Biochemist: The target is a bacterial HigB family toxin of a type II toxin-antitoxin system: MSLPVNNEWETSLKAWYKITKAAKWEHLLDLRQTFPSADSVGTCIVFNIHGNKCRLITRINFKWQLVYTLHVLDHAEYDNGRWKNDCDCD

The starting nanobody, numbered sequentially, is: QVQLQESGGGLVQAGGSLRLSCAASGHTSSVSVRGWFRQAPGKEREFVGAIIWLSGITSYADSVKDRFTISRDNAKNTVYLEMNNLKPEDTAVYYCAAGNFVIRGGRLFVDPDYWGQGTQVTVSS

The predicted pose of the binder on its target:
């Protein structure tokens, strides 16, 4: 990842983190009530941070309430699709 | 590849303070979190604390909360562990770690892909 640290991304990630650590999502539909633009891609869940300028690629175990981050990507890195290799996509 | 280099360990009296540094080099954009673990003789390595690099969000083990502070310097690509009010039970080899973060039970942890060599901290009574 080559994303620079800046105030807008920092604020958006802090907001995401605050919501996510308090969440008790049982499944993707619960999660999408909180983050409507979140989407599943293979085994990954993708969050849009700061108007799609930053994509947070995660894997979530709903049973154990574990959120595991895989990538934090800018738009170009997201569009090239290499991150999908970690998501068991066909 | 990410390389991690710790420094700043040593001998300190109980109640004292010490600051550890961990400079990172290589492809550091491949990791999103950095943190500290420690291992006392005869014990398993344990989590001390972590920082999400882009956001500055920190989390700490209960045993060091309010005594230890993690900070970052992006320009030097370095994470710090400031340890205050040190106790003999803080004696351990301290390891810098980097990887992806995990949220579990409302807390932030490191899932380490990379480790430093460790630096000894000895707290005398």
């Amino acid at each position: 990842m080559s994303l620079p640290v800046n105030n807008e991304w920092e604020t958006s990630l802090k907001a995401w983190y605050k919501i996510t650590k308090a969440a008790k999502w049982e499944h993707l539909l619960d999660l999408r009530q909180t983050f409507p633009s979140a989407d599943s891609v293979g085994t990954c869940i993708v969050f849009n941070i700061h108007g799609n300028k930053c994509r947070l690629i995660t894997r979530i175990n709903f049973k154990w309430q574990l959120v595991y981050t895989l990538h934090v990507l800018d738009h170009a890195e997201y569009d090239n699709g290499r991150w999908k290799n970690d998501c068991d996509c066909d | 590849q990410v390389q991690l280099q710790e420094s700043g360990g040593g001998l300190v009296q109980a109640g004292g303070s010490l600051r550890l540094s961990c400079a990172a080099s290589g492809h550091t954009s491949s990791v999103s979190v950095r943190g500290w673990f420690r291992q006392a003789p005869g014990k398993e390595r344990e989590f001390v604390g972590a920082i999400i690099w882009l956001s500055g969000i920190t989390s700490y083990a209960d045993s060091v909360k309010d005594r230890f502070t993690i900070s970052r310097d992006n320009a030097k690509n370095t994470v710090y562990l400031e340890m205050n009010n040190l106790k003999p039970e803080d004696t351990a080899v301290y390891y810098c770690a980097a990887g992806n973060f995990v949220i579990r039970g409302g807390r932030l942890f490191v899932d380490p892909d990379y480790w430093g060599q460790g630096t000894q901290v000895t707290v005398s009574s």

Structural biologist: All structures and binding outcomes here are computational estimates, not measurements.

Biochemist: True or false: the binder edits p.Ile57Leu and p.Phe101Tyr boost affinity.

Structural biologist: False; predicted affinity drops sharply. In CDR2, Ile57 rests against target Lys14 and Tyr17; in CDR3, Phe101 meets target Trp16 and Thr69. The mutant has no reliable pose, so neither edit can be singled out.

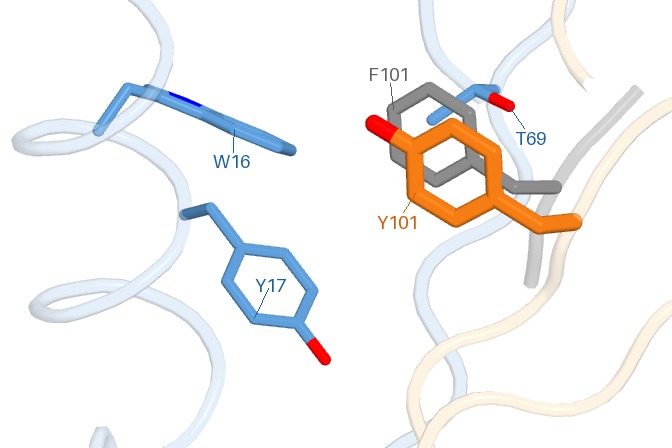
Binder p.Phe101Tyr, old side chain gray and new orange, with target Trp16, Tyr17 and Thr69 in blue. Throughout, dashed lines are the polar contacts of just the one model drawn; the text follows the consensus of the predictions, so the two can differ.

Biochemist: Against the incumbent, still the starting design, do p.Ser55Trp and p.Leu108Lys improve binding?

Structural biologist: No, modelled binding declines steeply. Binder Ser55 touches target Leu13, and binder Leu108 touches target Tyr17. Added bulk or charge may suit these hydrophobic contacts poorly, but the mutant's placement is uncertain.

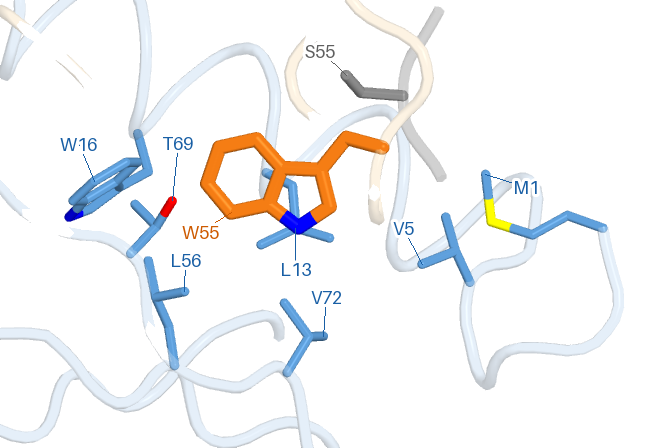
Binder p.Ser55Trp, with target residues including Leu13, Trp16 and Val72.

Biochemist: What happens to affinity with p.Ile52Val?

Structural biologist: Predicted affinity falls a long way. Ile52, in CDR2, only grazes target Tyr17, yet removing one carbon leaves no dependable pose. That slim contact doesn't explain the loss.

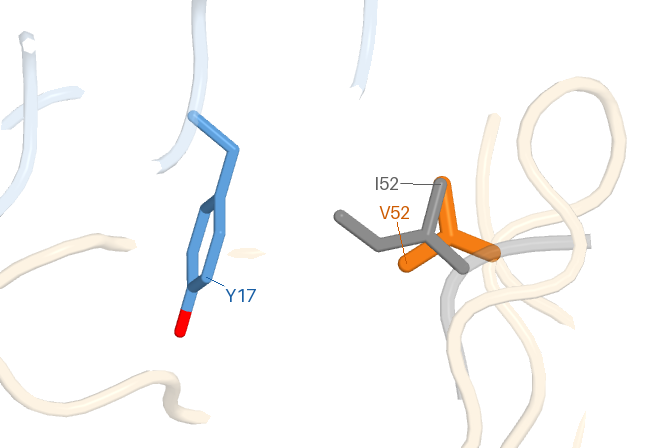
Binder p.Ile52Val beside target Tyr17.

Biochemist: Do p.Asn100Leu and p.Leu108Ile improve or worsen binding?

Structural biologist: They greatly worsen predicted binding. Binder Asn100 hydrogen-bonds to the target's Thr69 backbone and touches its Leu70, while binder Leu108 leans on target Tyr17. The mutant cannot be placed confidently, leaving its contacts unknown.

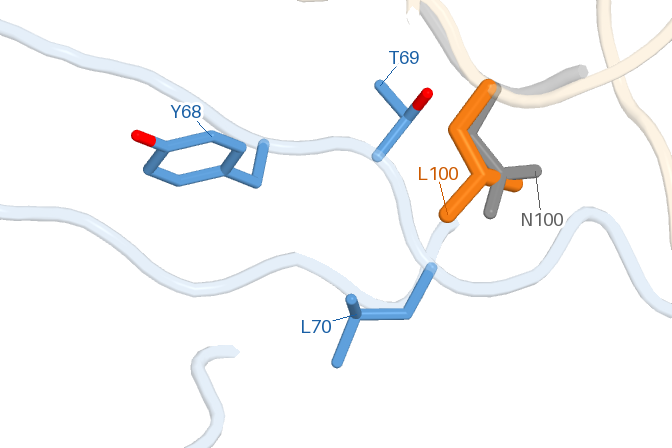
Binder p.Asn100Leu, with target Tyr68, Thr69 and Leu70.

Biochemist: True or false: p.Ile57Ser raises affinity.

Structural biologist: False; computed affinity plunges, and no trustworthy pose emerges. Serine is probably too small and polar to replace isoleucine against target Lys14 and Tyr17.

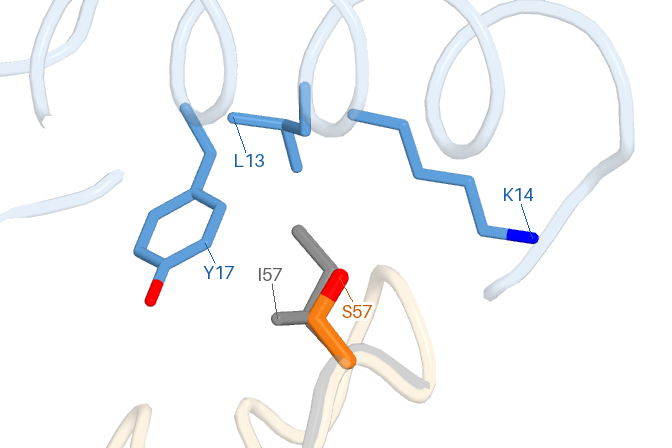
Binder p.Ile57Ser overlaid on the incumbent's pose, with target Leu13, Lys14 and Tyr17.

Biochemist: Does the p.Leu108Ala mutant bind better than the incumbent?

Structural biologist: No, it is predicted to bind far worse. Its pose is unresolved, but alanine plausibly cannot cover the target's Tyr17 ring as this CDR3 leucine does.

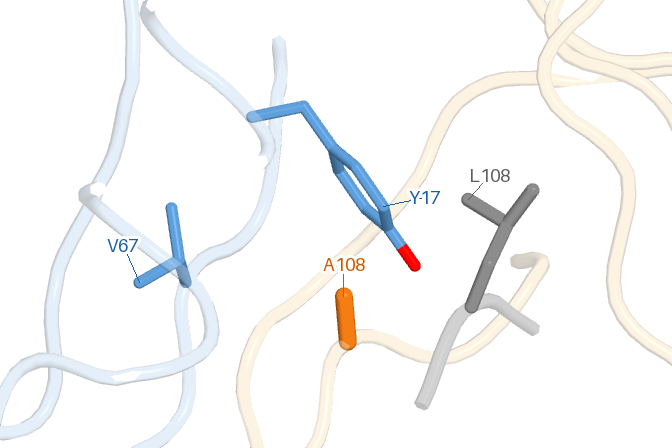
Binder p.Leu108Ala overlaid on the incumbent's pose, with target Tyr17 and Val67.

Biochemist: What happens with p.Asn100Leu alone?

Structural biologist: Expected affinity falls, so the starting design stays. Leucine's side chain cannot make asparagine's hydrogen bond to target Thr69, though without a reliable pose the cause remains open.

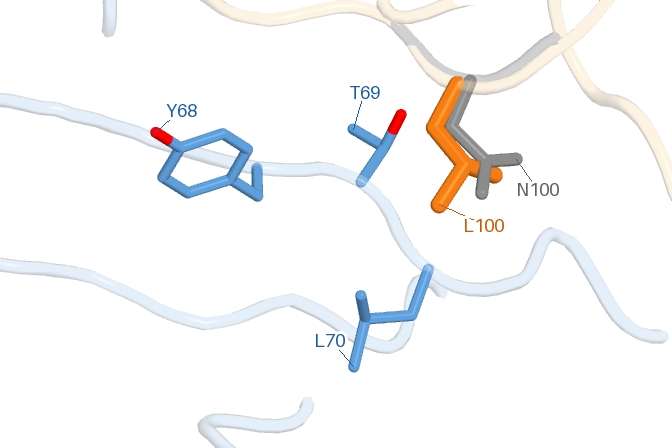
Binder p.Asn100Leu near target Tyr68, Thr69 and Leu70.

Biochemist: Does p.Val33Ala improve or worsen binding?

Structural biologist: It greatly improves predicted binding, and this mutant becomes the incumbent. Neither residue at this CDR1 position touches the target consistently. Elsewhere, binder Leu54 loses target Val72, and binder Asn100 loses target Leu70. The contacts don't explain the gain; perhaps alanine lets the loops settle differently.

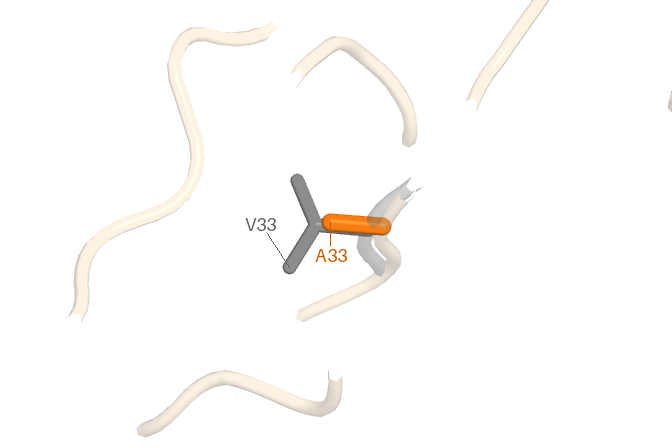
Binder p.Val33Ala, with no target residue close enough to draw.

Biochemist: True or false: p.Asn100Arg boosts affinity.

Structural biologist: True, modelled affinity goes up, and the edit is kept. In the incumbent, asparagine hydrogen-bonds to target Tyr68 and the Thr69 backbone. Arginine keeps the former bond and lies against target Tyr68 and Leu70. The Thr69 bond thus looks dispensable; reach combined with a polar tip, which leucine lacks, may matter more.

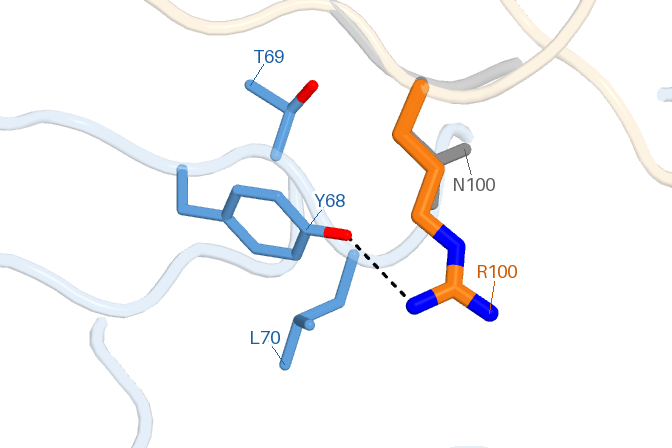
Binder p.Asn100Arg, with target Tyr68, Thr69 and Leu70.

Biochemist: Compared with this incumbent, do p.Gly106Arg and p.Asp111Gln improve binding?

Structural biologist: No, predicted binding declines. Binder Gly106 only brushes target Lys21; arginine bonds to the target's Ala22 backbone but approaches its positively charged Lys24. Meanwhile, binder Gln111 loses aspartate's hydrogen bond to target Tyr68. Either repulsion or that loss could be responsible.

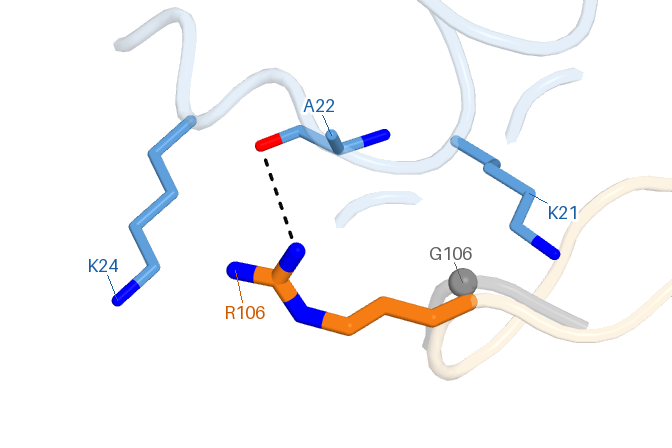
Binder p.Gly106Arg, with target Lys21, Ala22 and Lys24.

Biochemist: What happens to affinity with p.Phe101Ser and p.Asp111Glu?

Structural biologist: Computed affinity falls sharply. Binder Ser101 retains backbone pairing with target Thr69 but loses the ring's packing against target Trp16. Binder Glu111 still touches target Tyr68, without the hydrogen bond. Other contacts shift too, so the blame cannot be apportioned.

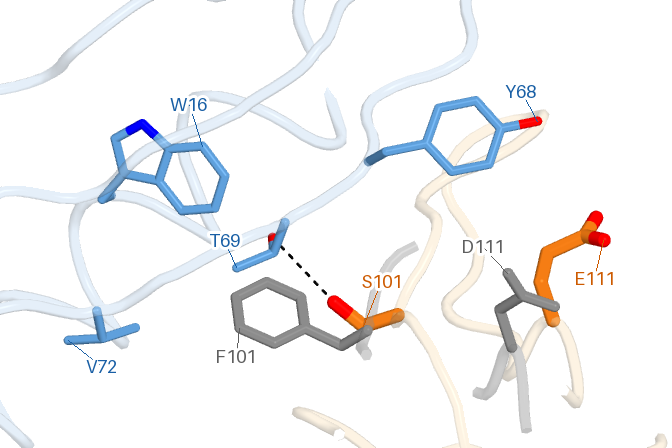
Binder p.Phe101Ser and p.Asp111Glu, with target Trp16, Tyr68, Thr69 and Val72.

Biochemist: Does p.Ile103Glu help or hurt binding?

Structural biologist: It hurts predicted binding severely. Binder Ile103 nestles against Trp16, Tyr17, Thr20 and Lys21 on the target's helix. Glutamate keeps the backbone bond to target Val67 but loses Trp16 and Thr20, suggesting that this site prefers a hydrophobic side chain despite the nearby lysine.

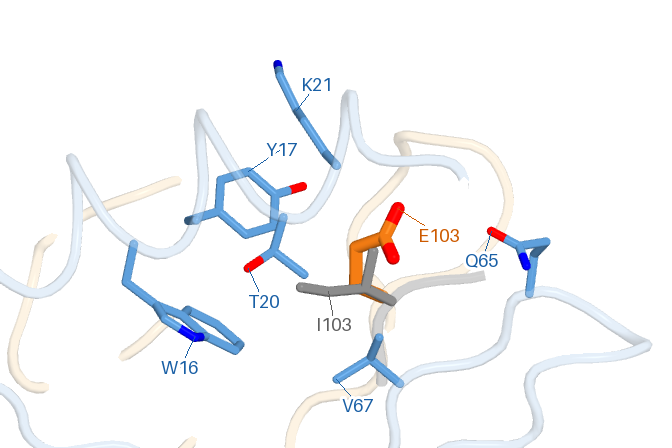
Binder p.Ile103Glu, with target Trp16, Tyr17, Thr20, Lys21 and Val67.

Biochemist: True or false: p.Ser55Ala and p.Arg104Leu raise affinity.

Structural biologist: True, expected affinity rises, and both join the incumbent. Like their predecessors, binder Ala55 touches target Leu13 and binder Leu104 touches target Leu66. Binder Gly105 gains a backbone hydrogen bond with target Gln65. Nonpolar partners may suit those target leucines better, though neither edit is tested alone.

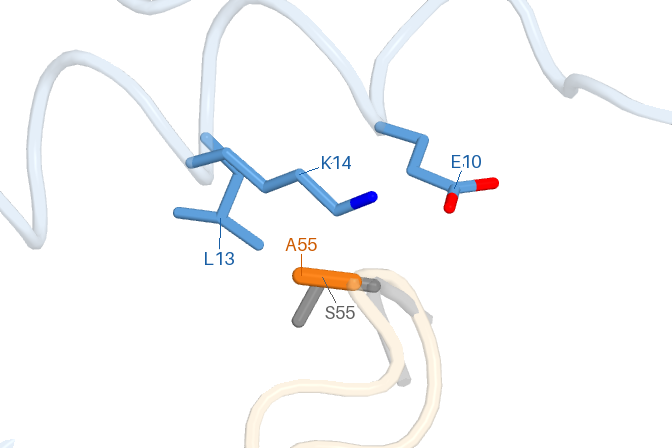
Binder p.Ser55Ala, with target Glu10, Leu13 and Lys14.

Biochemist: Does p.Gly105Leu improve on the incumbent?

Structural biologist: No, modelled binding is on a par, so glycine stays. Leucine preserves the backbone bond with target Gln65 and adds packing against it, apparently to little benefit.

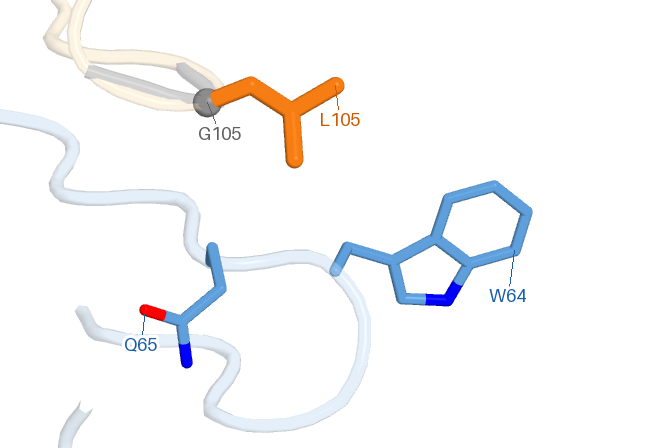
Binder p.Gly105Leu beside target Trp64 and Gln65.

Biochemist: What happens when p.Phe101Glu is introduced?

Structural biologist: Predicted affinity falls. Glutamate keeps backbone pairing with target Thr69 and gains a hydrogen bond to target Tyr17, but that seemingly cannot replace phenylalanine's packing against target Trp16.

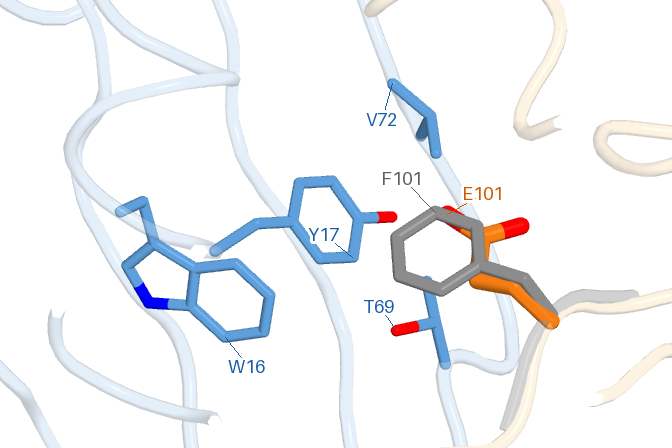
Binder p.Phe101Glu, with target Trp16, Tyr17, Thr69 and Val72.

Biochemist: Does p.Ile103Trp improve or worsen binding?

Structural biologist: It makes computed binding much worse, with no convincing pose. Tryptophan is probably too bulky for isoleucine's place between target Trp16, Tyr17, Thr20 and Lys21, so shape seems to matter alongside hydrophobicity.

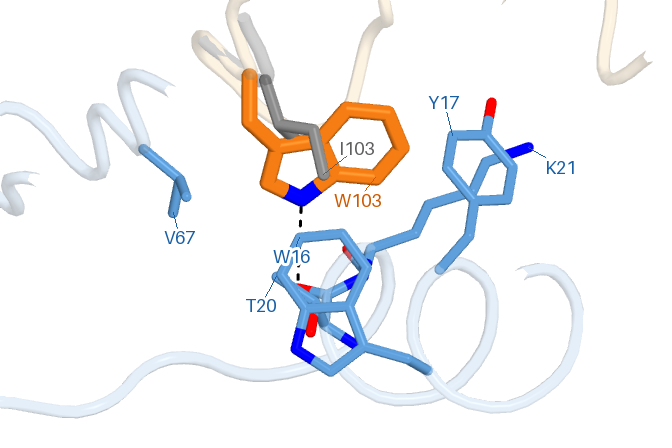
Binder p.Ile103Trp, with target Trp16, Tyr17, Thr20, Lys21 and Val67.

Biochemist: True or false: p.Leu54Tyr and p.Leu104Ala boost affinity.

Structural biologist: False; predicted affinity goes down. Tyrosine trades leucine's contacts with target Trp9 and Leu13 for the target's Leu3 and Met1 backbone. Binder Ala104 scarcely reaches target Leu66, and binder Gly105 loses its bond to target Gln65. Lost packing at either site could contribute.

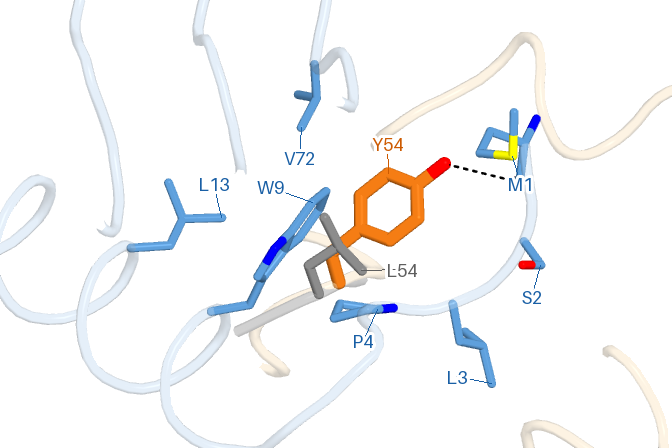
Binder p.Leu54Tyr, with target residues including Met1, Leu3, Trp9 and Leu13.

Biochemist: Which design comes out best overall?

Structural biologist: The one carrying p.Val33Ala, p.Ser55Ala, p.Asn100Arg and p.Arg104Leu, which has a confidently modelled interface and is predicted to bind far better than the start: QVQLQESGGGLVQAGGSLRLSCAASGHTSSVSARGWFRQAPGKEREFVGAIIWLAGITSYADSVKDRFTISRDNAKNTVYLEMNNLKPEDTAVYYCAAGRFVILGGRLFVDPDYWGQGTQVTVSS

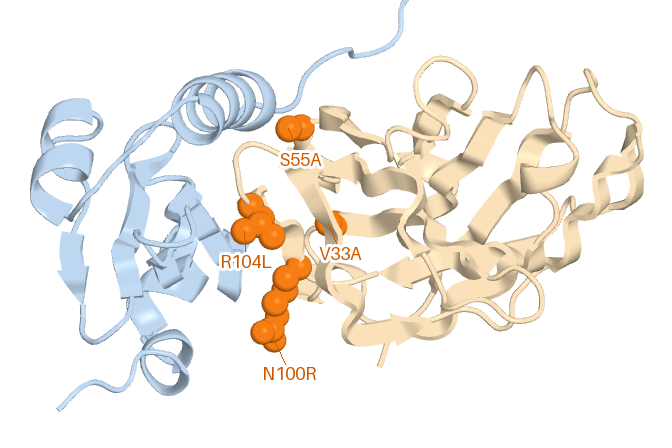
The final complex, target pale blue and binder pale orange, with side chains that differ from the start as orange spheres.

Biochemist: What does this target want from a binder?

Structural biologist: The predictions favor a CDR3 that pairs with the target's strand while covering its helix. The backbones of binder residues 101, 103 and 105 bond to target Thr69, Val67 and Gln65, respectively. The binder's aromatic Phe101 and branched Ile103 meet target Trp16, while its aliphatic Ile52, Ile57 and Leu108 gather around target Tyr17.

Around that core, the favored binder has nonpolar Leu54 and Ala55 against target Leu13, Leu104 against target Leu66, and long Arg100 and hydrogen-bonding Asp111 at target Tyr68. Evidence for positions 54, 55, 104 and 111 comes only from paired edits. Framework Arg72 forms a salt bridge with target Glu10, though no edit tests it. Small Ala33 in the binder is strongly favored without steady target contact.

The predictions argue against shrinking binder residues 52, 57 or 108, putting glutamate at 101 or 103, or crowding 103 with tryptophan. An extra contact does not by itself improve predicted binding, particularly when existing hydrophobic packing is lost.